Side-chain replacements in an antibody Fv against a lipoyl-binding domain

A loop histidine stood out on the target, a lipoyl-binding domain-containing protein from Paenibacillus, because the starting antibody gathered much of its CDR-H2 around it. All structures and outcomes here were computed rather than measured, with each effect drawn from a comparison of predicted interfaces.

Target sequence: MGLQYDVTTPFAGTIERIFVSPGDPVEEGGVLFSLSAGGLTHAILAPVTGISGHMEVALGEYVISGMILTHIIEQAGEPEAEPEGEAP

Starting Fv: VH: QVQLVQSGAEVKKPGASVKVSCKASGYTNLIAFISWVRQAPGQGIEWMGWILEYDGYTNYAQKVQGRVTMTTDRSTSTAYMDLRSLRSDDTAVYYCARLDLDLQPSTLTTIEIWVWGQGTTVTVSS VL: DVVMTQSPLSLPVTLGQPASISCRSSQSFLQSNGNTYLNWFQQRPGQSPRRLIYKVSNRASGVPDRFSGSGSGTDFTLKISRVEAEDVGFYYCMQRSLSPWTFGGGTKVEIK

Predicted starting complex, target first:
Amino acid sequence: MGLQYDVTTPFAGTIERIFVSPGDPVEEGGVLFSLSAGGLTHAILAPVTGISGHMEVALGEYVISGMILTHIIEQAGEPEAEPEGEAP
Amino acid sequence: QVQLVQSGAEVKKPGASVKVSCKASGYTNLIAFISWVRQAPGQGIEWMGWILEYDGYTNYAQKVQGRVTMTTDRSTSTAYMDLRSLRSDDTAVYYCARLDLDLQPSTLTTIEIWVWGQGTTVTVSS
Amino acid sequence: DVVMTQSPLSLPVTLGQPASISCRSSQSFLQSNGNTYLNWFQQRPGQSPRRLIYKVSNRASGVPDRFSGSGSGTDFTLKISRVEAEDVGFYYCMQRSLSPWTFGGGTKVEIK
Repeated sequence: MGLQYDVTTPFAGTIERIFVSPGDPVEEGGVLFSLSAGGLTHAILAPVTGISGHMEVALGEYVISGMILTHIIEQAGEPEAEPEGEAP
Repeated sequence: QVQLVQSGAEVKKPGASVKVSCKASGYTNLIAFISWVRQAPGQGIEWMGWILEYDGYTNYAQKVQGRVTMTTDRSTSTAYMDLRSLRSDDTAVYYCARLDLDLQPSTLTTIEIWVWGQGTTVTVSS
Repeated sequence: DVVMTQSPLSLPVTLGQPASISCRSSQSFLQSNGNTYLNWFQQRPGQSPRRLIYKVSNRASGVPDRFSGSGSGTDFTLKISRVEAEDVGFYYCMQRSLSPWTFGGGTKVEIK
């Protein structure tokens, strides 16, 4: 079973760009969204390494502080029978 | 190995509903798209939608929006596709397809495991 | 919607000769992270599809090395370097980058 992490925004603003699609791999610290607020651009970063879930927001949507933008699923599942470069 | 086994063939009249099941056996990951497609006789493959296993979020093709419901039951490892208000042009072989995603964090690459069910023939005739 | 157009619709080939199938999309589906989720599926007569190629050029596990994928932008190609009798059937390209997920119309490969 994997762990679900919510990706929230600490800022109010308008979603300017979305850098990730459902099912994409993401790395901790990688940029997932940019917001426009008061003439400034803010980056929303991945809090963990994992696979992106579905988007809770759309391009151009106004969001407020604490809103969930997407999810990241950190895999904790059983190792595959024949590893293909994955370390236990 | 993951295998998908679908429920048996159905014959329906226009206006009825059909519910096709898709049971997974073997190990499955939590991050998975369970997709449903159909193939009408002599036609190509048409995507109907997918459901995300981790939270049940659905994305339906516009052509079937309002007539389809996709669900999962993790306790039985079974996905369902319920298509209502059947018409003769819904006659097709219906497939479930499971895309399991696993991440190799050392290389930040995904392993994609794509498995298809055997298909379920649904015939809608008056 | 991303329209996927395959050519040719029917491809008669001689055993041992190469085959090439084209797939063109109505728009790019390159993601901002650099991924293009373009798949190729094989469907033998009376069977479920099986995946041959993912992310444009990666062979799926168990797929013979005579199959290769290439392309970028809106133009993609599946090649079979030497066609074998078991390669008869339909081949579909498919994109899963943008909703809705869309398939090409299919290419029938047959031995002449």

Numbering is sequential along each chain. Antibody residues are marked VH or VL, and unmarked residues, such as that histidine, His54, are the target's. Each variant was made from, and compared with, the best design so far, called the working design.

1. Consider VH Leu108Met with VL Asn33Gln, which improved predicted binding. In CDR-H3, the leucine had rested on target Pro25 and Glu27, and the longer, flexible methionine also reached Val26 and Thr49. In CDR-L1, the asparagine's hydrogen bond to Asp24 gave way to faint contact with Phe19 and Asp24. The wider packing may have outweighed that loss, although the pose also shifted. Both replacements were kept.

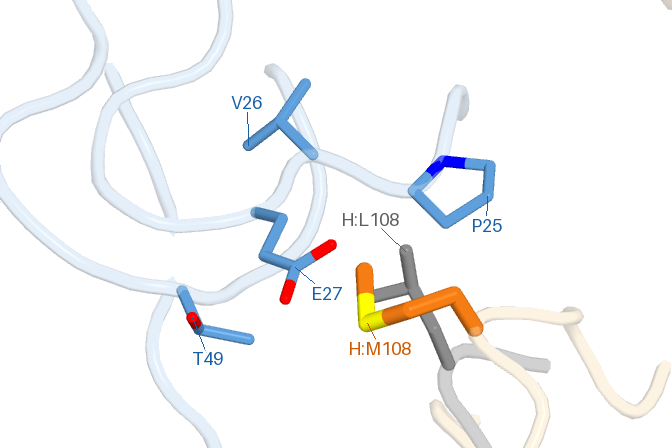
VH Leu108Met beside target Pro25, Val26, Glu27 and Thr49, with the old side chain gray, the new one orange and target residues blue. These views use one predicted model apiece and draw its polar contacts as dashes; the text goes by what most predictions agree on, which may be fewer bonds.

2. Following VH Leu52Phe and VH Thr110Arg, the modelled complex was far less stable. The CDR-H2 leucine had lain against target His54, and the CDR-H3 threonine against Pro25. Larger side chains may have crowded these contacts, but the variant could not be placed reliably. It was dropped.

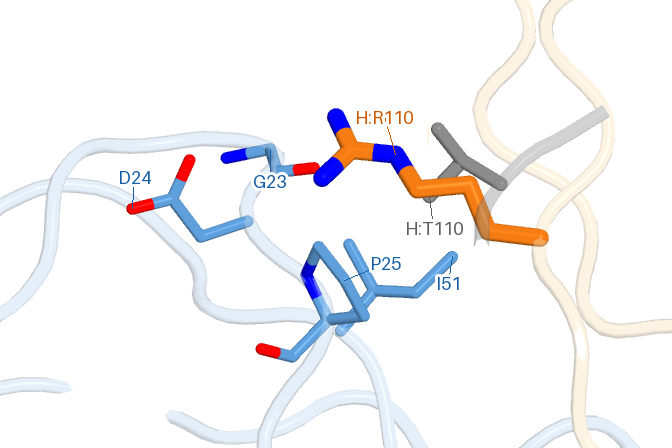
VH Thr110Arg, overlaid on the earlier pose, with target Gly23, Asp24, Pro25 and Ile51.

3. VH Ile31Asn with VH Asp102Ile seemed to leave predicted affinity higher. The CDR-H1 asparagine preserved the packing on target Ile51 and Ile73. The CDR-H3 aspartate had hydrogen-bonded to Gln75 but sat near the similarly charged Glu80, whereas isoleucine only brushed Gln75. Relief of repulsion was a plausible cause, though neither replacement was tested alone and the pose moved. Both entered the working design.

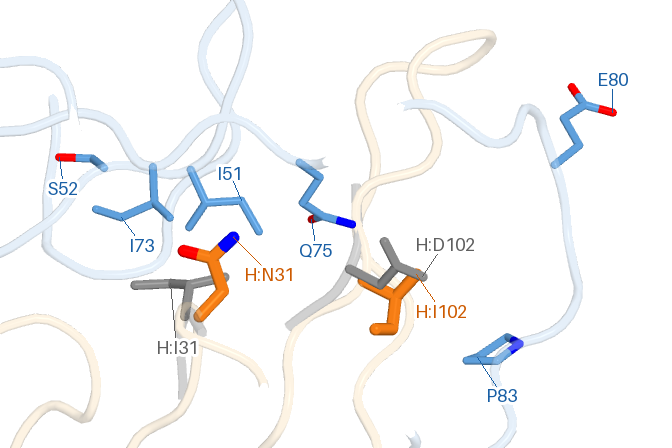
VH Ile31Asn and VH Asp102Ile with target Ile51, Ile73, Gln75 and Glu80.

4. The variant with VH Phe33Tyr, VH Asp100Ser and VH Leu103Gln lost much predicted strength against the working design. The CDR-H1 phenylalanine had covered target Pro22 and Gly23. In CDR-H3, the aspartate had no lasting contact, while the leucine lay on Pro25, Gly50 and Ile51 and bonded to Gln75 through its backbone. Added polar groups may have suited these nonpolar surfaces poorly, but no trustworthy pose emerged. Nothing was kept.

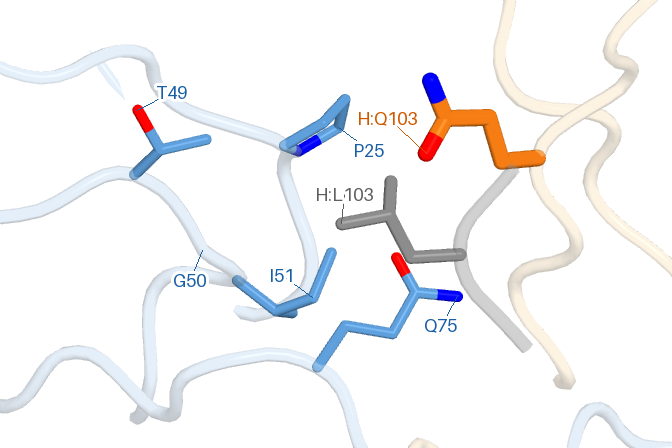
VH Leu103Gln with target Pro25, Gly50, Ile51 and Gln75.

5. Together, VH Tyr54Phe, VH Asp100Gln and VH Leu103Tyr were strongly unfavorable for predicted binding. The CDR-H2 tyrosine had nestled among target Gln4, Gly53, His54, His71 and Ile73, hydrogen-bonding to His71 and the His54 backbone. Phenylalanine lacks its hydroxyl, and a ring at VH 103 may have been too bulky for the leucine's place. With the pose uncertain, the cause stayed open, and the variant was discarded.

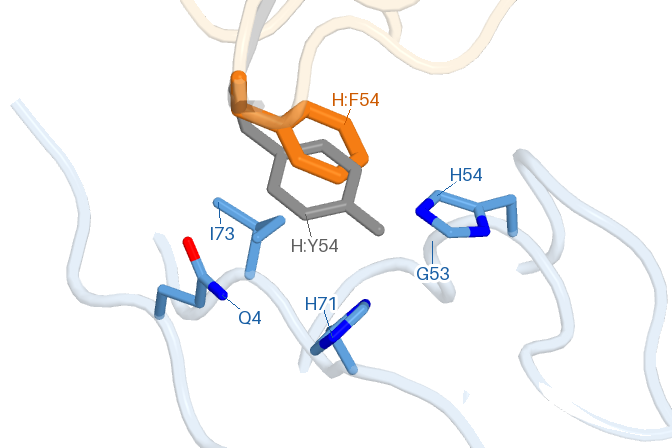
VH Tyr54Phe, overlaid on the earlier pose, with target Gln4, His54, His71 and Ile73.

6. For VH Tyr27Phe, VH Leu30Ser and VL Asn35Asp, computed binding was far lower. In CDR-H1, the tyrosine had made no steady contact, but the leucine had met target Met1, Gly2 and Ile73. The CDR-L1 asparagine had grazed Asp24 and Pro25. Serine may have sacrificed packing and aspartate may have repelled Asp24, though there was no dependable structure to check. None was retained.

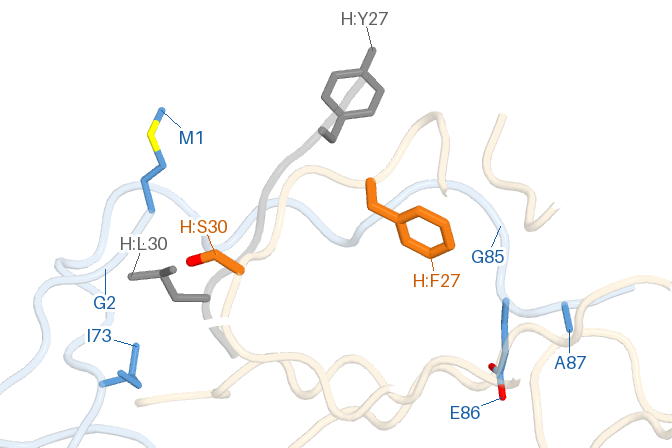
VH Leu30Ser and VH Tyr27Phe with target Met1, Gly2, Ile73 and Glu86.

7. Consider VH Gln104Phe, VH Thr107Gly and VL Arg96Lys, which greatly worsened predicted binding. The CDR-H3 glutamine had only skimmed target Glu80 and Ala81, and neither the nearby threonine nor the CDR-L3 arginine had held a contact. The contacts did not explain the result, and the variant, which found no convincing pose, was set aside.

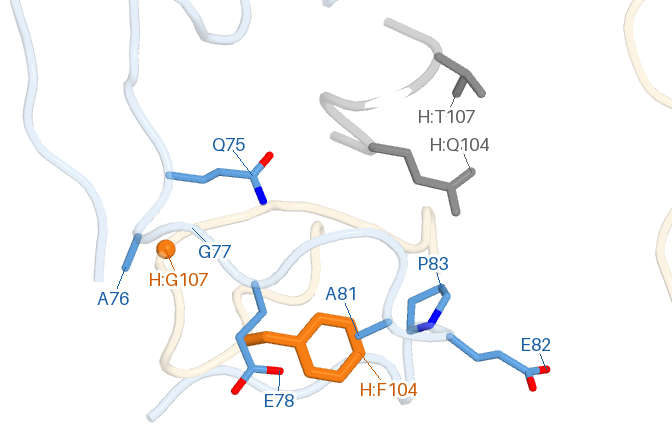
VH Gln104Phe and VH Thr107Gly, overlaid on the earlier pose, with target Gln75, Glu78, Ala81 and Glu82.

8. Following VH Tyr27Thr, VH Gln104Glu and VL Gln33Asn, the modelled complex was more stable. VH 27 still made no steady contact, and VH 104 gave up its slight touch on target Glu80 and Ala81. VL Gln33 had by now settled against Asp24, whereas the restored asparagine only brushed Asp24 and Pro25. VH Leu30 also loosened from Ile73. These changes offered no clear reason for the gain. All three replacements were carried forward.

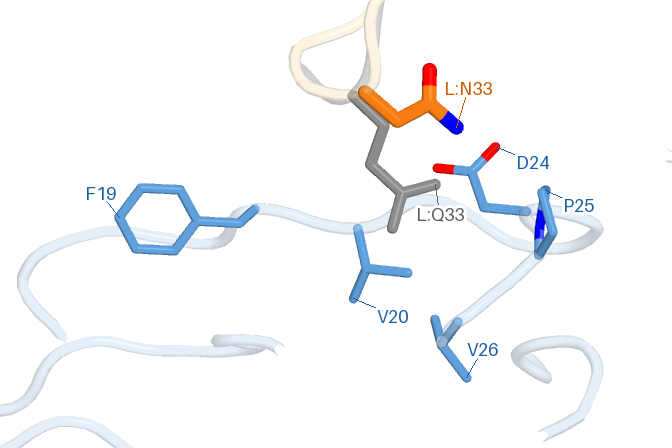
VL Gln33Asn with target Phe19, Asp24, Pro25 and Val26.

9. VH Asn29His, VH Leu101His and VL Asn33Arg appeared to leave expected affinity far lower. VH 29, in CDR-H1, had no stable contact, but the CDR-H3 leucine had sat on target Gly23 and Ile51. A polar ring may have matched that patch badly, or arginine may have been too large beside Asp24 and Pro25. The pose was unresolved, and the working design stood.

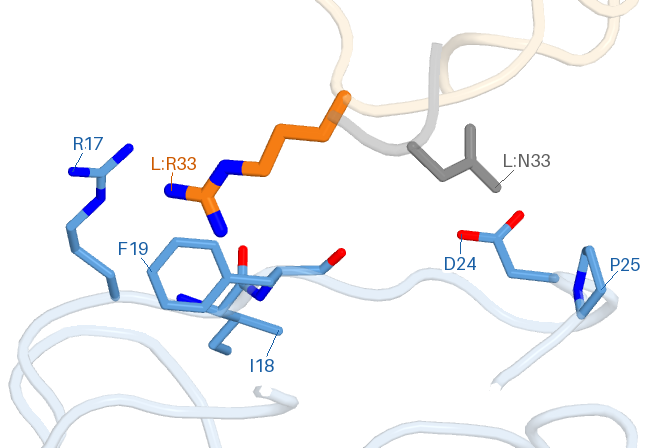
VL Asn33Arg, overlaid on the earlier pose, with target Arg17, Phe19, Asp24 and Pro25.

10. The interaction made by the variant with VH Tyr54Phe, VH Ile102Val and VL Asn33Gly was predicted to lose much of the working design's strength. Phenylalanine kept target Gln4 and Ile73 but lost Gly53, His54 and His71, hydrogen bonds included. Valine grazed Gln75 and Glu80, and glycine made no lasting contact. Elsewhere, VL Ser32 gained packing on Phe19, while VH Asn31 lost a hydrogen bond to the Ile73 backbone. The missing hydroxyl was the likeliest cause, though it was not isolated. The variant was dropped.

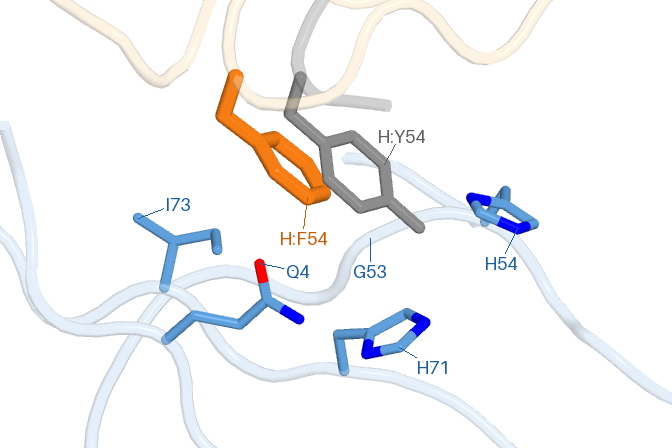
VH Tyr54Phe with target Gln4, Gly53, His54, His71 and Ile73.

11. VH Phe33Val, VH Leu52Ala and VH Leu101Val were highly unfavorable for modelled binding. Each shortened a packing side chain: the first over target Pro22 and Gly23, the second at His54, and the third over Gly23 and Ile51. No reliable pose was found, perhaps because these residues, though still nonpolar, lacked the reach. None was kept.

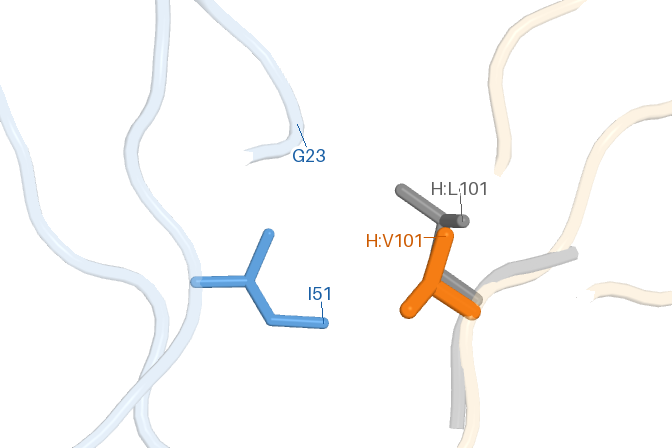
VH Leu101Val, overlaid on the earlier pose, with target Gly23 and Ile51.

12. For VH Tyr54Thr with VL Asn33Gln, predicted binding was far lower. Threonine retained only target Ile73, and VH Asn31 again lost its bond to that residue's backbone. Glutamine lightly touched Phe19, Asp24, Pro25 and Val26. Since earlier working designs had carried this glutamine, suspicion fell on threonine, whose hydroxyl probably could not reach the histidines. The working design was unchanged.

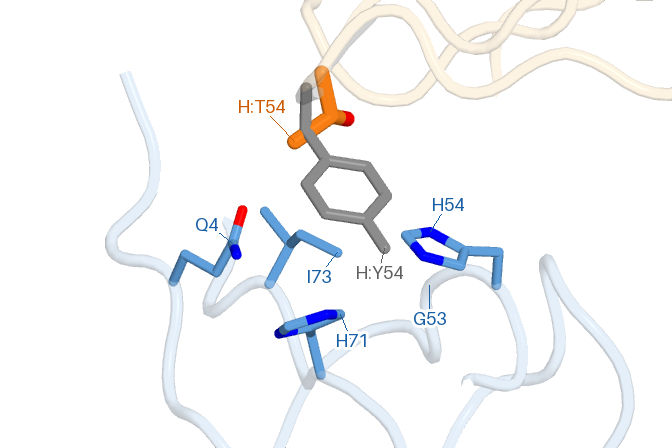
VH Tyr54Thr with target Gln4, His54, His71 and Ile73.

13. Consider VH Leu30Val with VH Phe33Tyr, which sharply worsened computed binding. The leucine had only skirted target Gly2 and Ile73, while the phenylalanine lay on Pro22 and Gly23. Like variant 4, which shared VH Tyr33, this one had no credible pose. That suggested a hydroxyl was unwelcome there, although it was never tried alone. Both replacements were discarded.

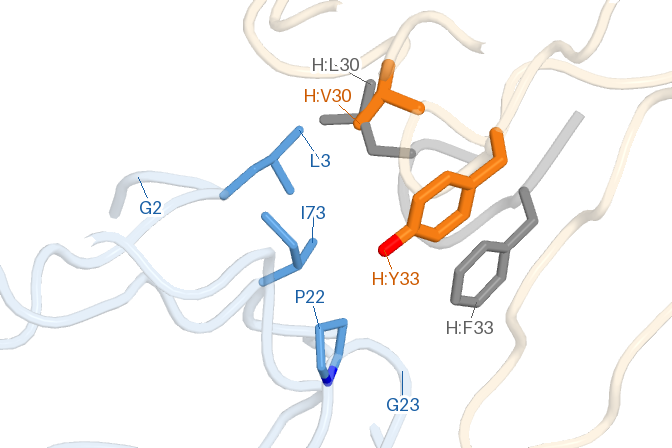
VH Phe33Tyr and VH Leu30Val with target Gly2, Pro22, Gly23 and Ile73.

14. Following VH Ile102Val and VH Met108Gly, the predicted complex was much less stable. The isoleucine had scarcely met target Gln75, but the methionine had spanned Pro25, Val26, Glu27 and Thr49. Glycine presumably removed that packing and loosened CDR-H3. However, the pose was uncertain and the valine had also appeared in variant 10, so it could not be cleared. Neither was retained.

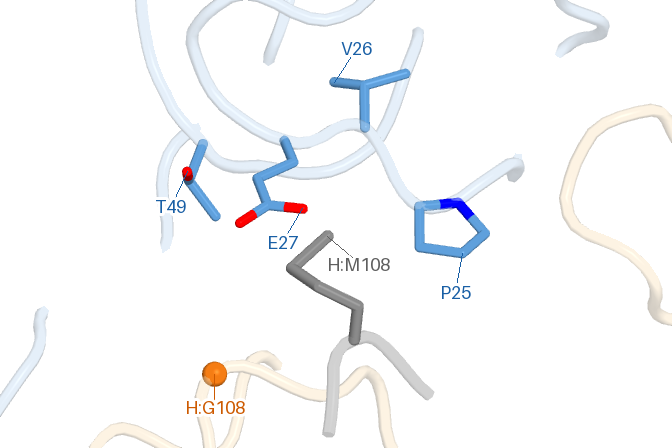
VH Met108Gly, overlaid on the earlier pose, with target Pro25, Val26, Glu27 and Thr49.

15. VH Glu53Gln with VH Thr107Ser seemed to leave predicted affinity far lower. Neither position, in CDR-H2 and CDR-H3 respectively, held a target contact before or after. Yet VH Tyr54 lost its hydrogen bond to His71, so the effect may have been indirect, through the shape of the loop. The variant was set aside.

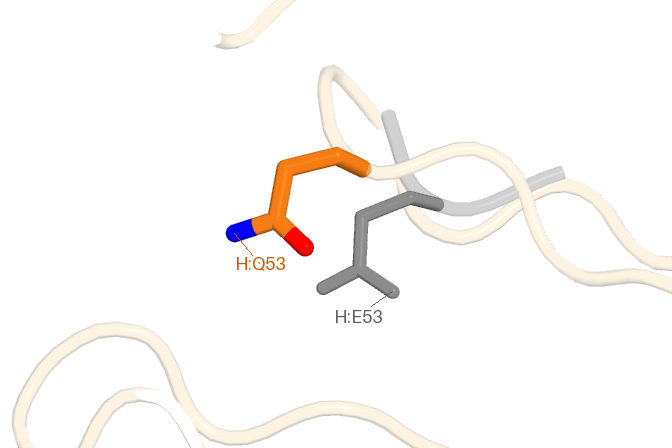
VH Glu53Gln, with no target residue near enough to draw.

Variant 8 was the best design overall, with far better predicted binding than the start. It carried VH Tyr27Thr, VH Ile31Asn, VH Asp102Ile, VH Gln104Glu and VH Leu108Met, with VL back at its starting sequence.

Final Fv: VH: QVQLVQSGAEVKKPGASVKVSCKASGTTNLNAFISWVRQAPGQGIEWMGWILEYDGYTNYAQKVQGRVTMTTDRSTSTAYMDLRSLRSDDTAVYYCARLDLILEPSTMTTIEIWVWGQGTTVTVSS VL: DVVMTQSPLSLPVTLGQPASISCRSSQSFLQSNGNTYLNWFQQRPGQSPRRLIYKVSNRASGVPDRFSGSGSGTDFTLKISRVEAEDVGFYYCMQRSLSPWTFGGGTKVEIK

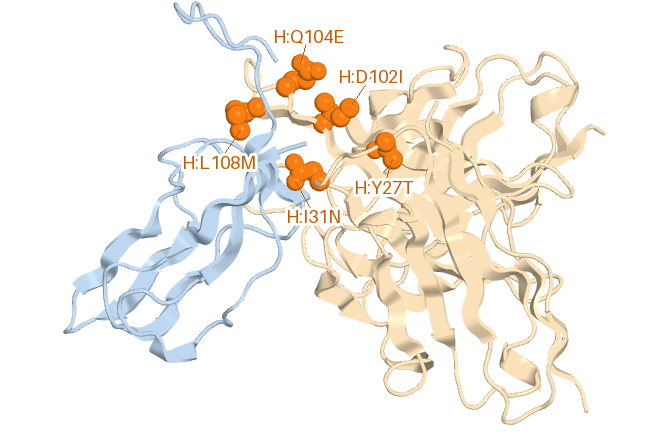
The whole final complex, with the target pale blue, the Fv pale orange and side chains that differ from the start as orange spheres.

The predictions favored tyrosine at VH 54, bonded to target His71 and the His54 backbone, with VH Leu52, VH Asp55 and VH Tyr57 around His54. Over the surface formed by Pro22, Gly23, Pro25 and Ile51, they favored sizeable nonpolar side chains, namely VH Phe33, VH Leu101, VH Leu103 and VH Met108, alongside a small VH Thr110. Polar residues supplied further hydrogen bonds: VH Asn31 to the Ile73 backbone, VL Gln31 to Ser21, VL Ser32 to the Phe19 backbone and VL Tyr37 to Asp24.

Because replacements always came in groups, the cautions were inferences. The predictions leaned against shrinking the packing residues or making them polar, placing an acid at VH 102 or VL 35 near the target's own acids, and disturbing VH Tyr54 or its neighbors.